The starting design was a 69-residue minibinder that laid two helices and their connecting loop against a LuxR family transcriptional regulator from Comamonas.

Target sequence: MQVQPILVVTQDAGLWQSWQLLAQSGKQPYRGVGMQDMLNWKARGHRLVIVDMALLKQLGAEEQWSTYFDGLCVLVLSAHMSDTEGQLVLAKGASGYAHSHLPMESLALVISSLESGAIWLGRSLLQKMLHDIDQRLPVATANDWAQALSSREAEVARLAAVGHSNADIAQKLLITERTVRAHLSAVFEKLHVDDRLQLALQVHGIRR

Starting binder sequence: MSEEERERLVREAEEVLRRIARGFTKAVMPLFFEFLDLYEAARAGRADEREYQRLAEIVEEARRRLDAQ

In silico complex, binder last:
Amino acid sequence: MQVQPILVVTQDAGLWQSWQLLAQSGKQPYRGVGMQDMLNWKARGHRLVIVDMALLKQLGAEEQWSTYFDGLCVLVLSAHMSDTEGQLVLAKGASGYAHSHLPMESLALVISSLESGAIWLGRSLLQKMLHDIDQRLPVATANDWAQALSSREAEVARLAAVGHSNADIAQKLLITERTVRAHLSAVFEKLHVDDRLQLALQVHGIRR
Amino acid sequence: MSEEERERLVREAEEVLRRIARGFTKAVMPLFFEFLDLYEAARAGRADEREYQRLAEIVEEARRRLDAQ
């Protein structure tokens, strides 16, 4: 197992104590207590950083956060998560945003995901972003998502993806709600999606 | 910017937004929220000339970042 250095930036002794358990997942923790420690970390050629959101707020100067995050893989951890807070840190170049008290196994998985180049948004913020896309971006005209579907299944899928109820779809297509449900079941099976949110993502050309 | 150029820009913006949404990355996330707001305003015909110009800039920058990945 490769041991990877990770900078843990917090002035909270309890968080420092908890995050030292990352050593059990092959992440060797080093403590930082301020933003200069992140600059020093980068200068040493290291990438991985966890930072306490409360410390970021305490030290202020949001306009400087992008400078501190640049060139690093930064996971911001917050005890009081909000979608607005998450959007802010991601806009400043953080690689992820998650809860300070994630179970250690979950935290290790998040860090591994960030190392591979992904970002981590948390479910709430991801759902908000996907909802915003669905509200504002028209349904894709390309048929690559519809190739496995019948013509009728594709019509039902497209209407479902933009938020029409089964009753609305039935009325628009002059079929029964039972028939709509049957088409959606086939669509879910053929596209390998579990629910209408996943369907909407695929129809809009978005896949997780 | 001409009406035809604006229509072309809106189509380009839509394409790039779909690329971003396929897999949000660290490189493009800082652009995403402003990009989406500008795209919506432009598509709805509510954008002014400055917003169209900004949209053109953000489309080009986003495409550049996506191509570099």
């Amino acid at each position: 197992m490769q041991v990877q250095p990770i900078l843990v930036v917090t002035q909270d002794a309890g968080l420092w104590q908890s995050w030292q358990l990352l050593a059990q997942s092959g992440k060797q923790p080093y403590r930082g207590v301020g933003m200069q420690d992140m600059l020093n970390w980068k200068a040493r050629g290291h990438r991985l950083v966890i930072v306490d959101m409360a410390l970021l707020k305490q030290l202020g100067a949001e306009e400087q956060w992008s400078t501190y995050f640049d060139g690093l893989c930064v996971l911001v951890l917050s005890a009081h998560m909000s979608d607005t807070e998450g959007q802010l840190v991601l806009a400043k170049g953080a690689s992820g945003y998650a809860h300070s008290h994630l179970p250690m196994e979950s935290l290790a998985l998040v860090i591994s995901s960030l190392e591979s180049g992904a970002i981590w948004l948390g479910r709430s913020l991801l759902q908000k972003m996907l909802h915003d896309i669905d509200q504002r971006l028209p349904v894709a005209t390309a048929n690559d998502w519809a190739q496995a579907l019948s013509s009728r299944e594709a019509e039902v899928a497209r209407l479902a993806a933009v938020g029409h109820s089964n009753a609305d779809i039935a009325q628009k297509l002059l079929i029964t709600e039972r028939t709509v449900r049957a088409h959606l079941s086939a669509v879910f099976e053929k596209l390998h999606v579990d629910d209408r949110l996943q369907l909407a993502l695929q129809v809009h050309g978005i896949r997780r | 910017m001409s009406e035809e150029e604006r229509e072309r820009l809106v189509r380009e913006a839509e394409e790039v937004l779909r690329r971003i949404a396929r897999g949000f990355t660290k490189a493009v996330m800082p652009l995403f929220f402003e990009f989406l707001d500008l795209y919506e305003a432009a598509r709805a015909g509510r954008a002014d000339e400055r917003e169209y110009q900004r949209l053109a800039e953000i489309v080009e920058e986003a495409r550049r970042r996506l191509d570099a990945q």

The binder's first helix lay along target residues L137, P138 and I206, its loop met I119, M129 and I133, and its second helix reached from the target's L90 to R136. All structures and binding effects described here were computed, and none was measured.

The first variant was R18P+F32Y. In the first helix, R18 had touched target L137 and A140 and hydrogen-bonded to the backbone of P138 and H204; in the second, F32 had rested on target M129 and I133. The predicted effect was negative, and no reliable pose emerged. Proline may have distorted the helix, or the tyrosine hydroxyl may have suited its nonpolar surroundings poorly.

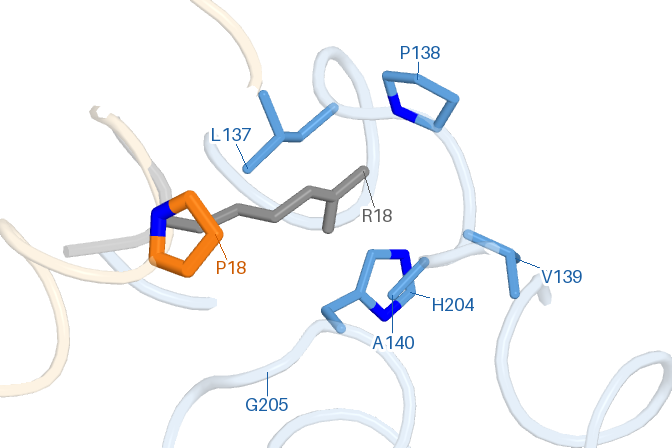
R18P laid onto the earlier pose, with the old side chain gray, the new one orange, and target residues including L137, P138 and H204 blue. Each close-up shows one of several predicted models, with close polar atoms joined by dashes; the text counts only contacts that most of the models share.

L36Q changed a second-helix leucine that lay against target D132 and R136. Its predicted effect was negative, leaving the binder's placement uncertain. Although both neighbors are charged, leucine probably covered their carbon segments better than polar glutamine could.

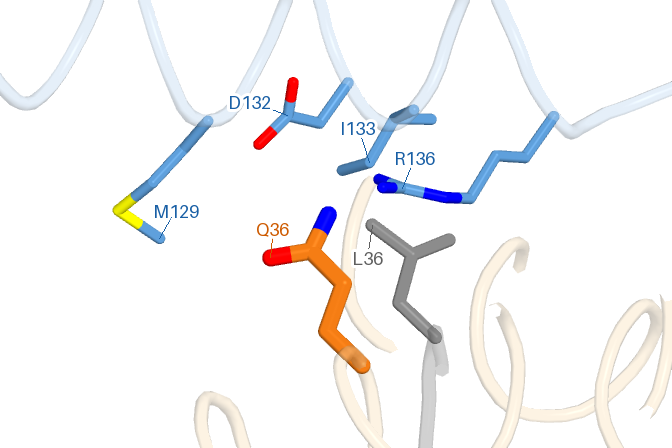
L36Q beside target M129, D132, I133 and R136.

R22K+R43N altered an arginine in each helix. R22 had touched target I206, while R43 had met target P138 and hydrogen-bonded to the backbone of R136. The predicted effect was neutral, and the starting design remained the current lead. K22 only grazed target N143, Q198 and Q202, and N43 found no lasting partner, suggesting that neither arginine was essential.

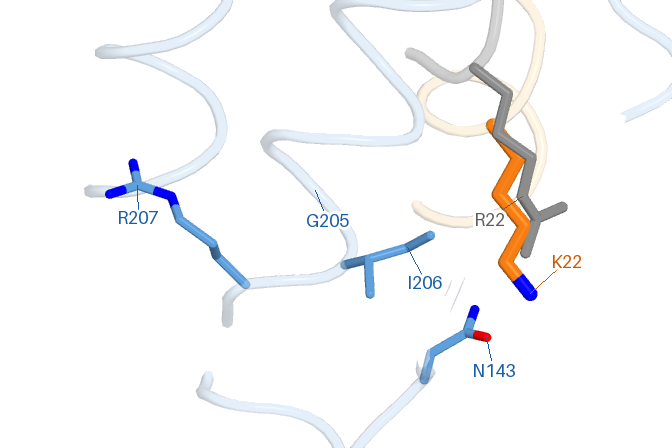
R22K near target N143, G205, I206 and R207.

E14V+L36R replaced a first-helix glutamate touching target P138 and the leucine beside target D132 and R136. The pair had a negative predicted effect and gave no dependable pose. Repulsion between the new arginine and target R136 is plausible, although valine could also have contributed.

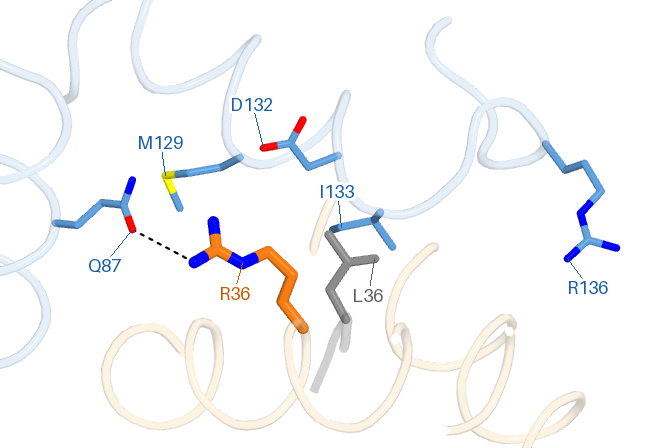
L36R among target Q87, M129, D132, I133 and R136.

L36A shortened that same leucine, next to target D132 and R136, to a methyl group. The predicted effect was negative, with the pose unresolved. Nonpolar character alone was apparently insufficient without the length to reach the target.

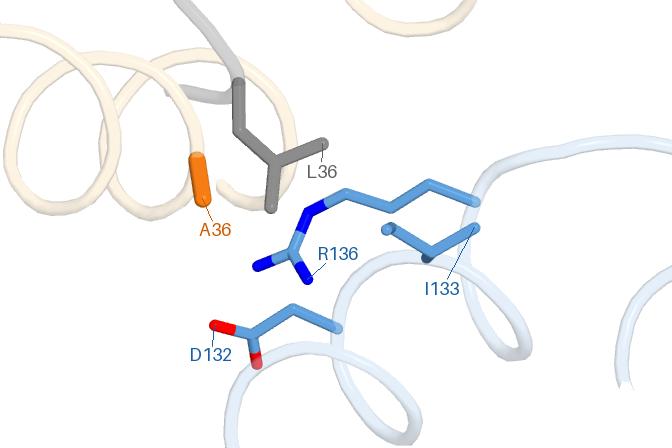
L36A with target D132, I133 and R136.

In the binder's loop, F24K replaced a ring that sat against target I119, M129 and I133. The effect was predicted to be negative, and the binder could not be placed reliably. Burying a charge among these hydrophobic side chains would probably cost lysine its surrounding water without supplying a partner.

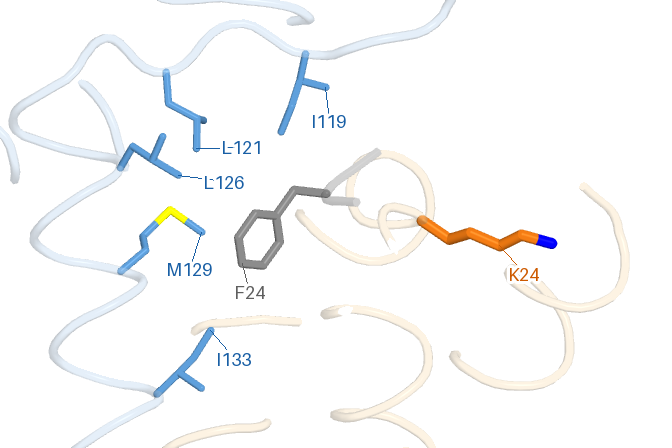
F24K laid onto the earlier pose, near target I119, M129 and I133.

E14F+M29W put aromatic rings where E14 had touched target P138 and where M29, in the second helix, had met target L90 and M129. Together they had a negative predicted effect and yielded no clear pose. Rigid tryptophan may have fitted less readily than flexible methionine, but the two mutations were not separated.

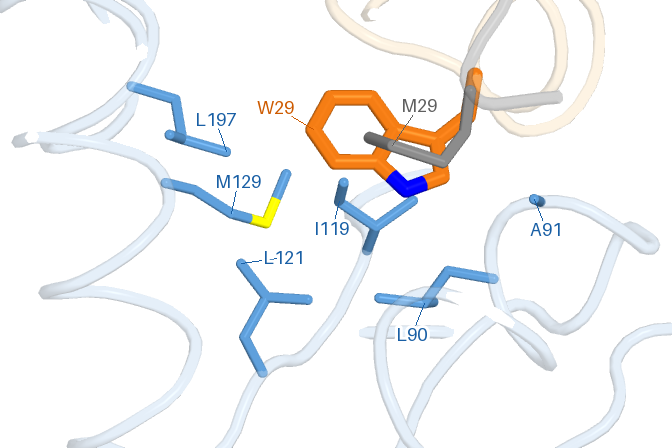
M29W near target L90, A91, I119 and M129.

L17E+R22T changed two first-helix residues, which had contacted target L137 and I206, respectively. The predicted effect was negative, and the placement was uncertain. Glutamate would be an awkward neighbor for a leucine, and threonine is short and less suited to helices, so either could have been responsible.

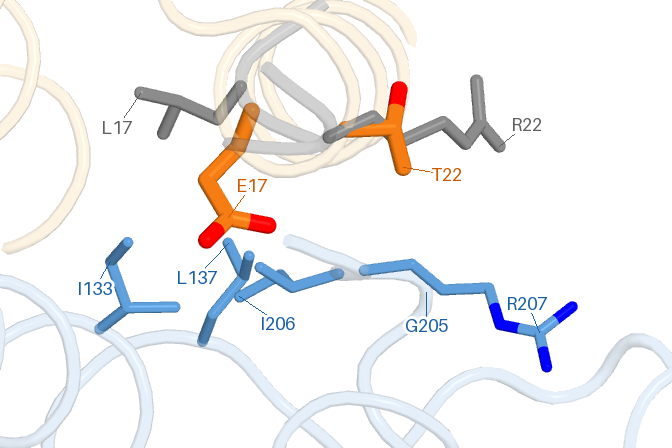
L17E+R22T laid onto the earlier pose, near target I133, L137 and I206.

E14D removed one methylene from the side chain touching target P138 while keeping its charge. A negative effect was predicted, without a trustworthy pose. Aspartate's shorter reach or lower helix propensity could account for this.

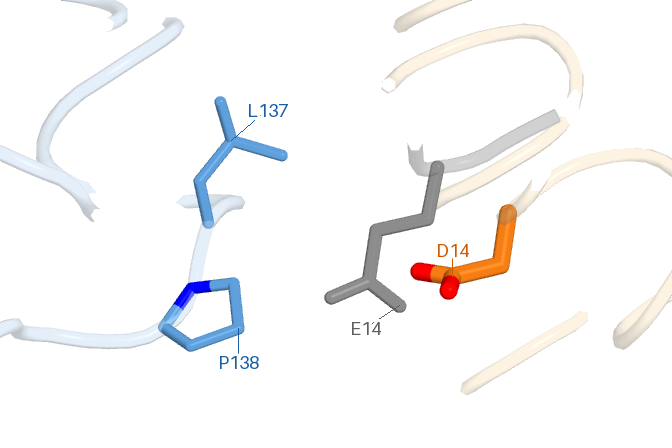
E14D beside target L137 and P138.

R22E reversed the charge of the residue lying on target I206. Its predicted effect was negative, and no settled pose was found. Since lysine had been tolerated in R22K+R43N, the position may prefer a long, positive side chain, although contact with isoleucine does not explain a charge preference.

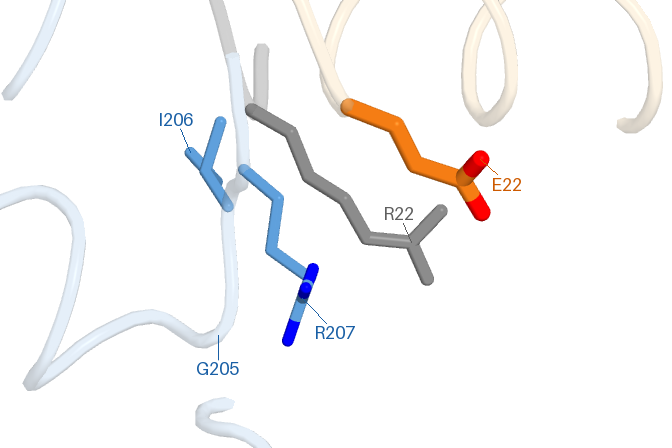
R22E beside target G205, I206 and R207.

T25S removed a methyl group from a loop residue that only brushed target I119. The predicted effect was positive, and this variant became the current lead. S25 still hardly met the target, but binder F24 gained contact with target L130 and binder Y39 with target R136, while binder R18 lost target A140. The smaller residue may have helped indirectly, by letting the loop settle differently.

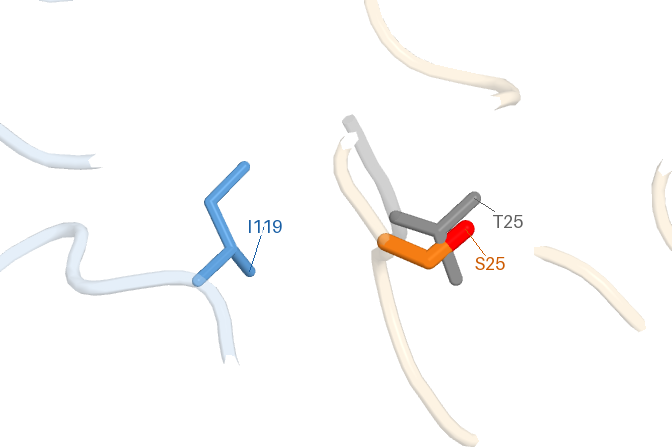
T25S next to target I119.

On that background, L17R+F24L replaced the leucine against target L137 and the ring now surrounded by target L121, L126, M129, L130 and I133. The predicted effect was strongly negative, with no reliable pose. Adding charge at one hydrophobic contact while shrinking another probably disrupted the packing, though each mutation's share is unknown.

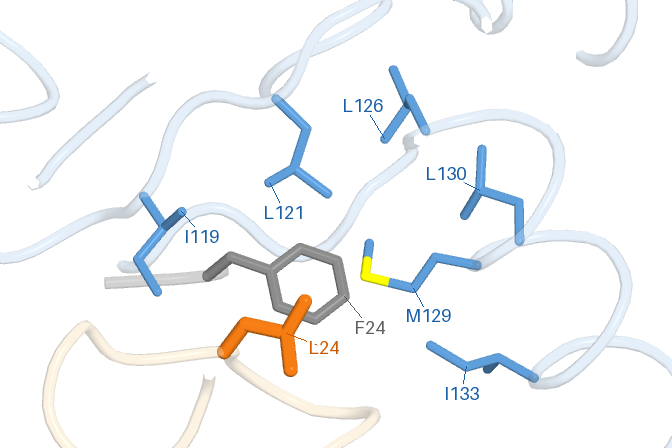
F24L among target L121, L126, M129, L130 and I133.

E40K reversed the charge of a second-helix glutamate that leaned on target R136 and formed a salt bridge with it. This had a negative predicted effect. K40 bridged to target D132 instead, while binder E14 lost target P138 and binder R18 lost both hydrogen bonds to the target backbone. The new pairing may have shifted the binder at the expense of its first helix.

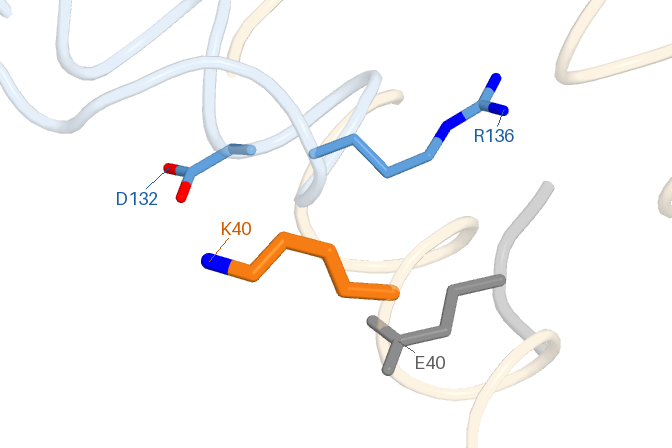
E40K with target D132 and R136.

P30I replaced a proline early in the second helix that lightly touched target L90 and A91. The predicted effect was large and negative, and the pose became uncertain. Such faint contacts do not explain the result; proline may have shaped the start of the helix, or isoleucine may have lacked room.

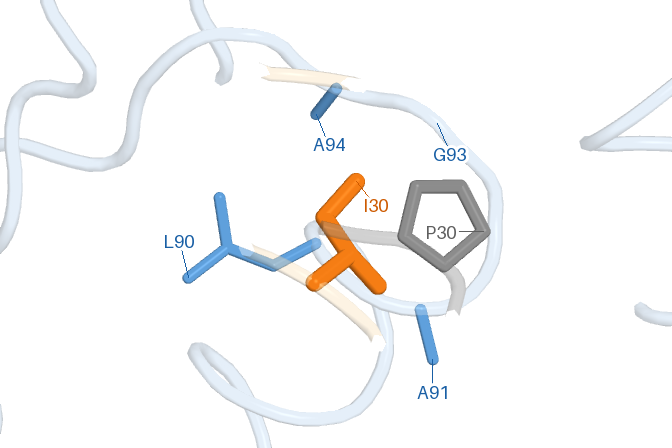
P30I near target L90, A91, G93 and A94.

L36M+E40D changed the leucine then touching target D132, I133 and R136, along with the glutamate paired with R136. With a positive predicted effect, this variant became the current lead, retaining T25S. Both new residues kept those partners, including the salt bridge. Binder Y39 gained a hydrogen bond to the backbone of target R136 but left L137, binder R43 moved its packing from target P138 to R136, and binder R22 lost target I206. A flexible methionine and a shorter acid may together have fitted better around R136, but neither was tested alone.

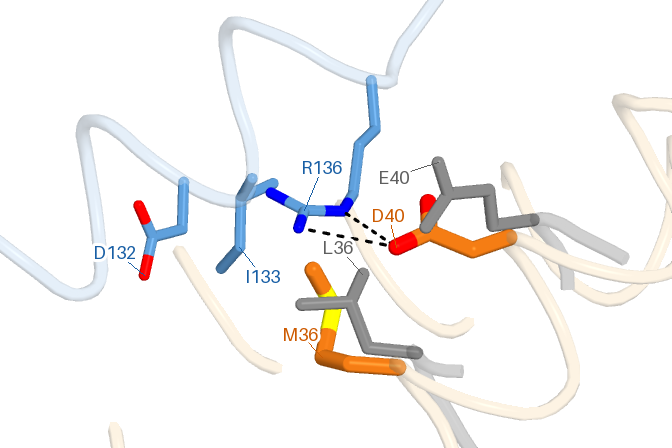
L36M+E40D beside target D132, I133 and R136.

F33L reduced a second-helix side chain that contacted target Q87, A91 and M129. The predicted effect was strongly positive, and the mutation joined the current lead. L33 kept only the contact with target Q87, so added contacts cannot explain the gain. Perhaps the ring had crowded this part of the interface.

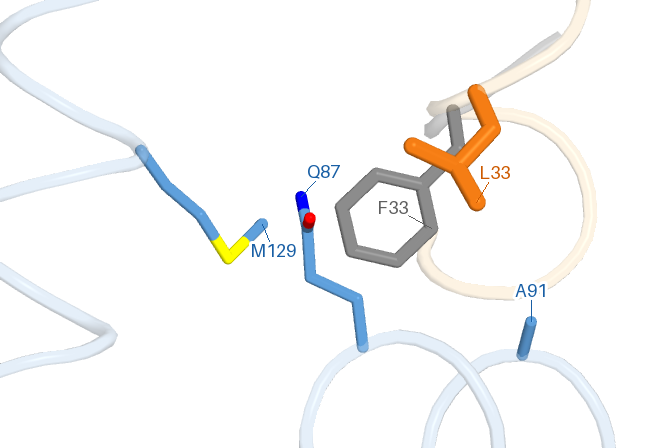
F33L with target Q87, A91 and M129.

L17I exchanged the leucine now resting on target I133 and L137 for its isomer. A strongly negative effect was predicted. I17 kept both partners and binder Y39 regained target L137, but binder A21 lost target I133, binder M36 lost target D132, and binder R22 lost a hydrogen bond to the backbone of target G205. Branching closer to the backbone may have nudged both helices out of position.

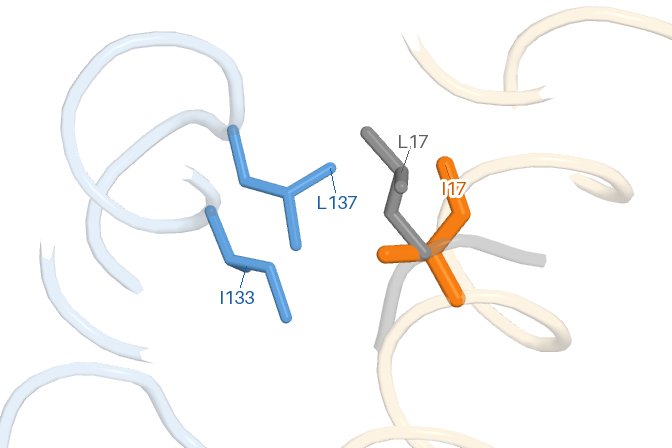
L17I beside target I133 and L137.

M29R put a charged side chain where methionine lay among target L90, I119 and M129. The predicted effect was strongly negative, and no dependable pose remained. This hydrophobic patch probably could not compensate for burying arginine's charge.

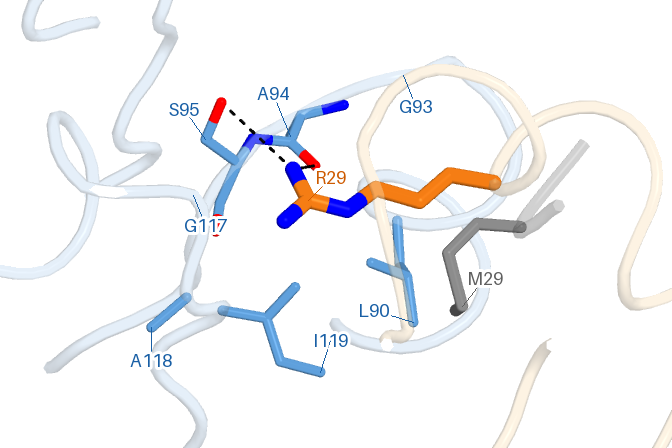
M29R near target L90, S95 and I119.

The best design overall carried T25S+F33L+L36M+E40D, whose combined predicted effect relative to the start was strongly positive, and its interface was modelled with confidence.

Final binder sequence: MSEEERERLVREAEEVLRRIARGFSKAVMPLFLEFMDLYDAARAGRADEREYQRLAEIVEEARRRLDAQ

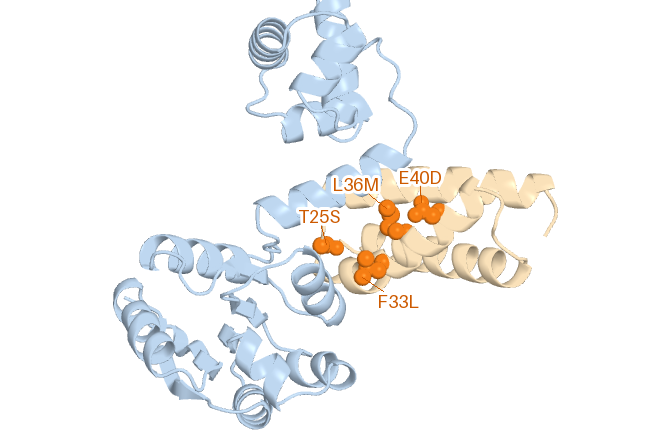
The final complex, with the target pale blue, the binder pale orange, and the side chains of T25S+F33L+L36M+E40D as orange spheres.

For this target, the predictions favor a closely fitted hydrophobic center: binder F24 against the target's L121, L126, M129, L130 and I133, supported by F32, with a flexible methionine at binder position 29 and leucine at 17. Around target R136, they favor a long nonpolar side chain at binder position 36 and an acid at 40, best seen as M36 with D40. They also favor leucine over phenylalanine at 33, serine at 25 and proline at 30. Along the first helix, they support keeping glutamate at 14 and a long, positive residue at 22, with R18 supplying hydrogen bonds to the target backbone. The changes to avoid, on these predictions, are charges in the hydrophobic center, isoleucine at 17, a short or polar residue at 36, and charge reversal at 22 or 40.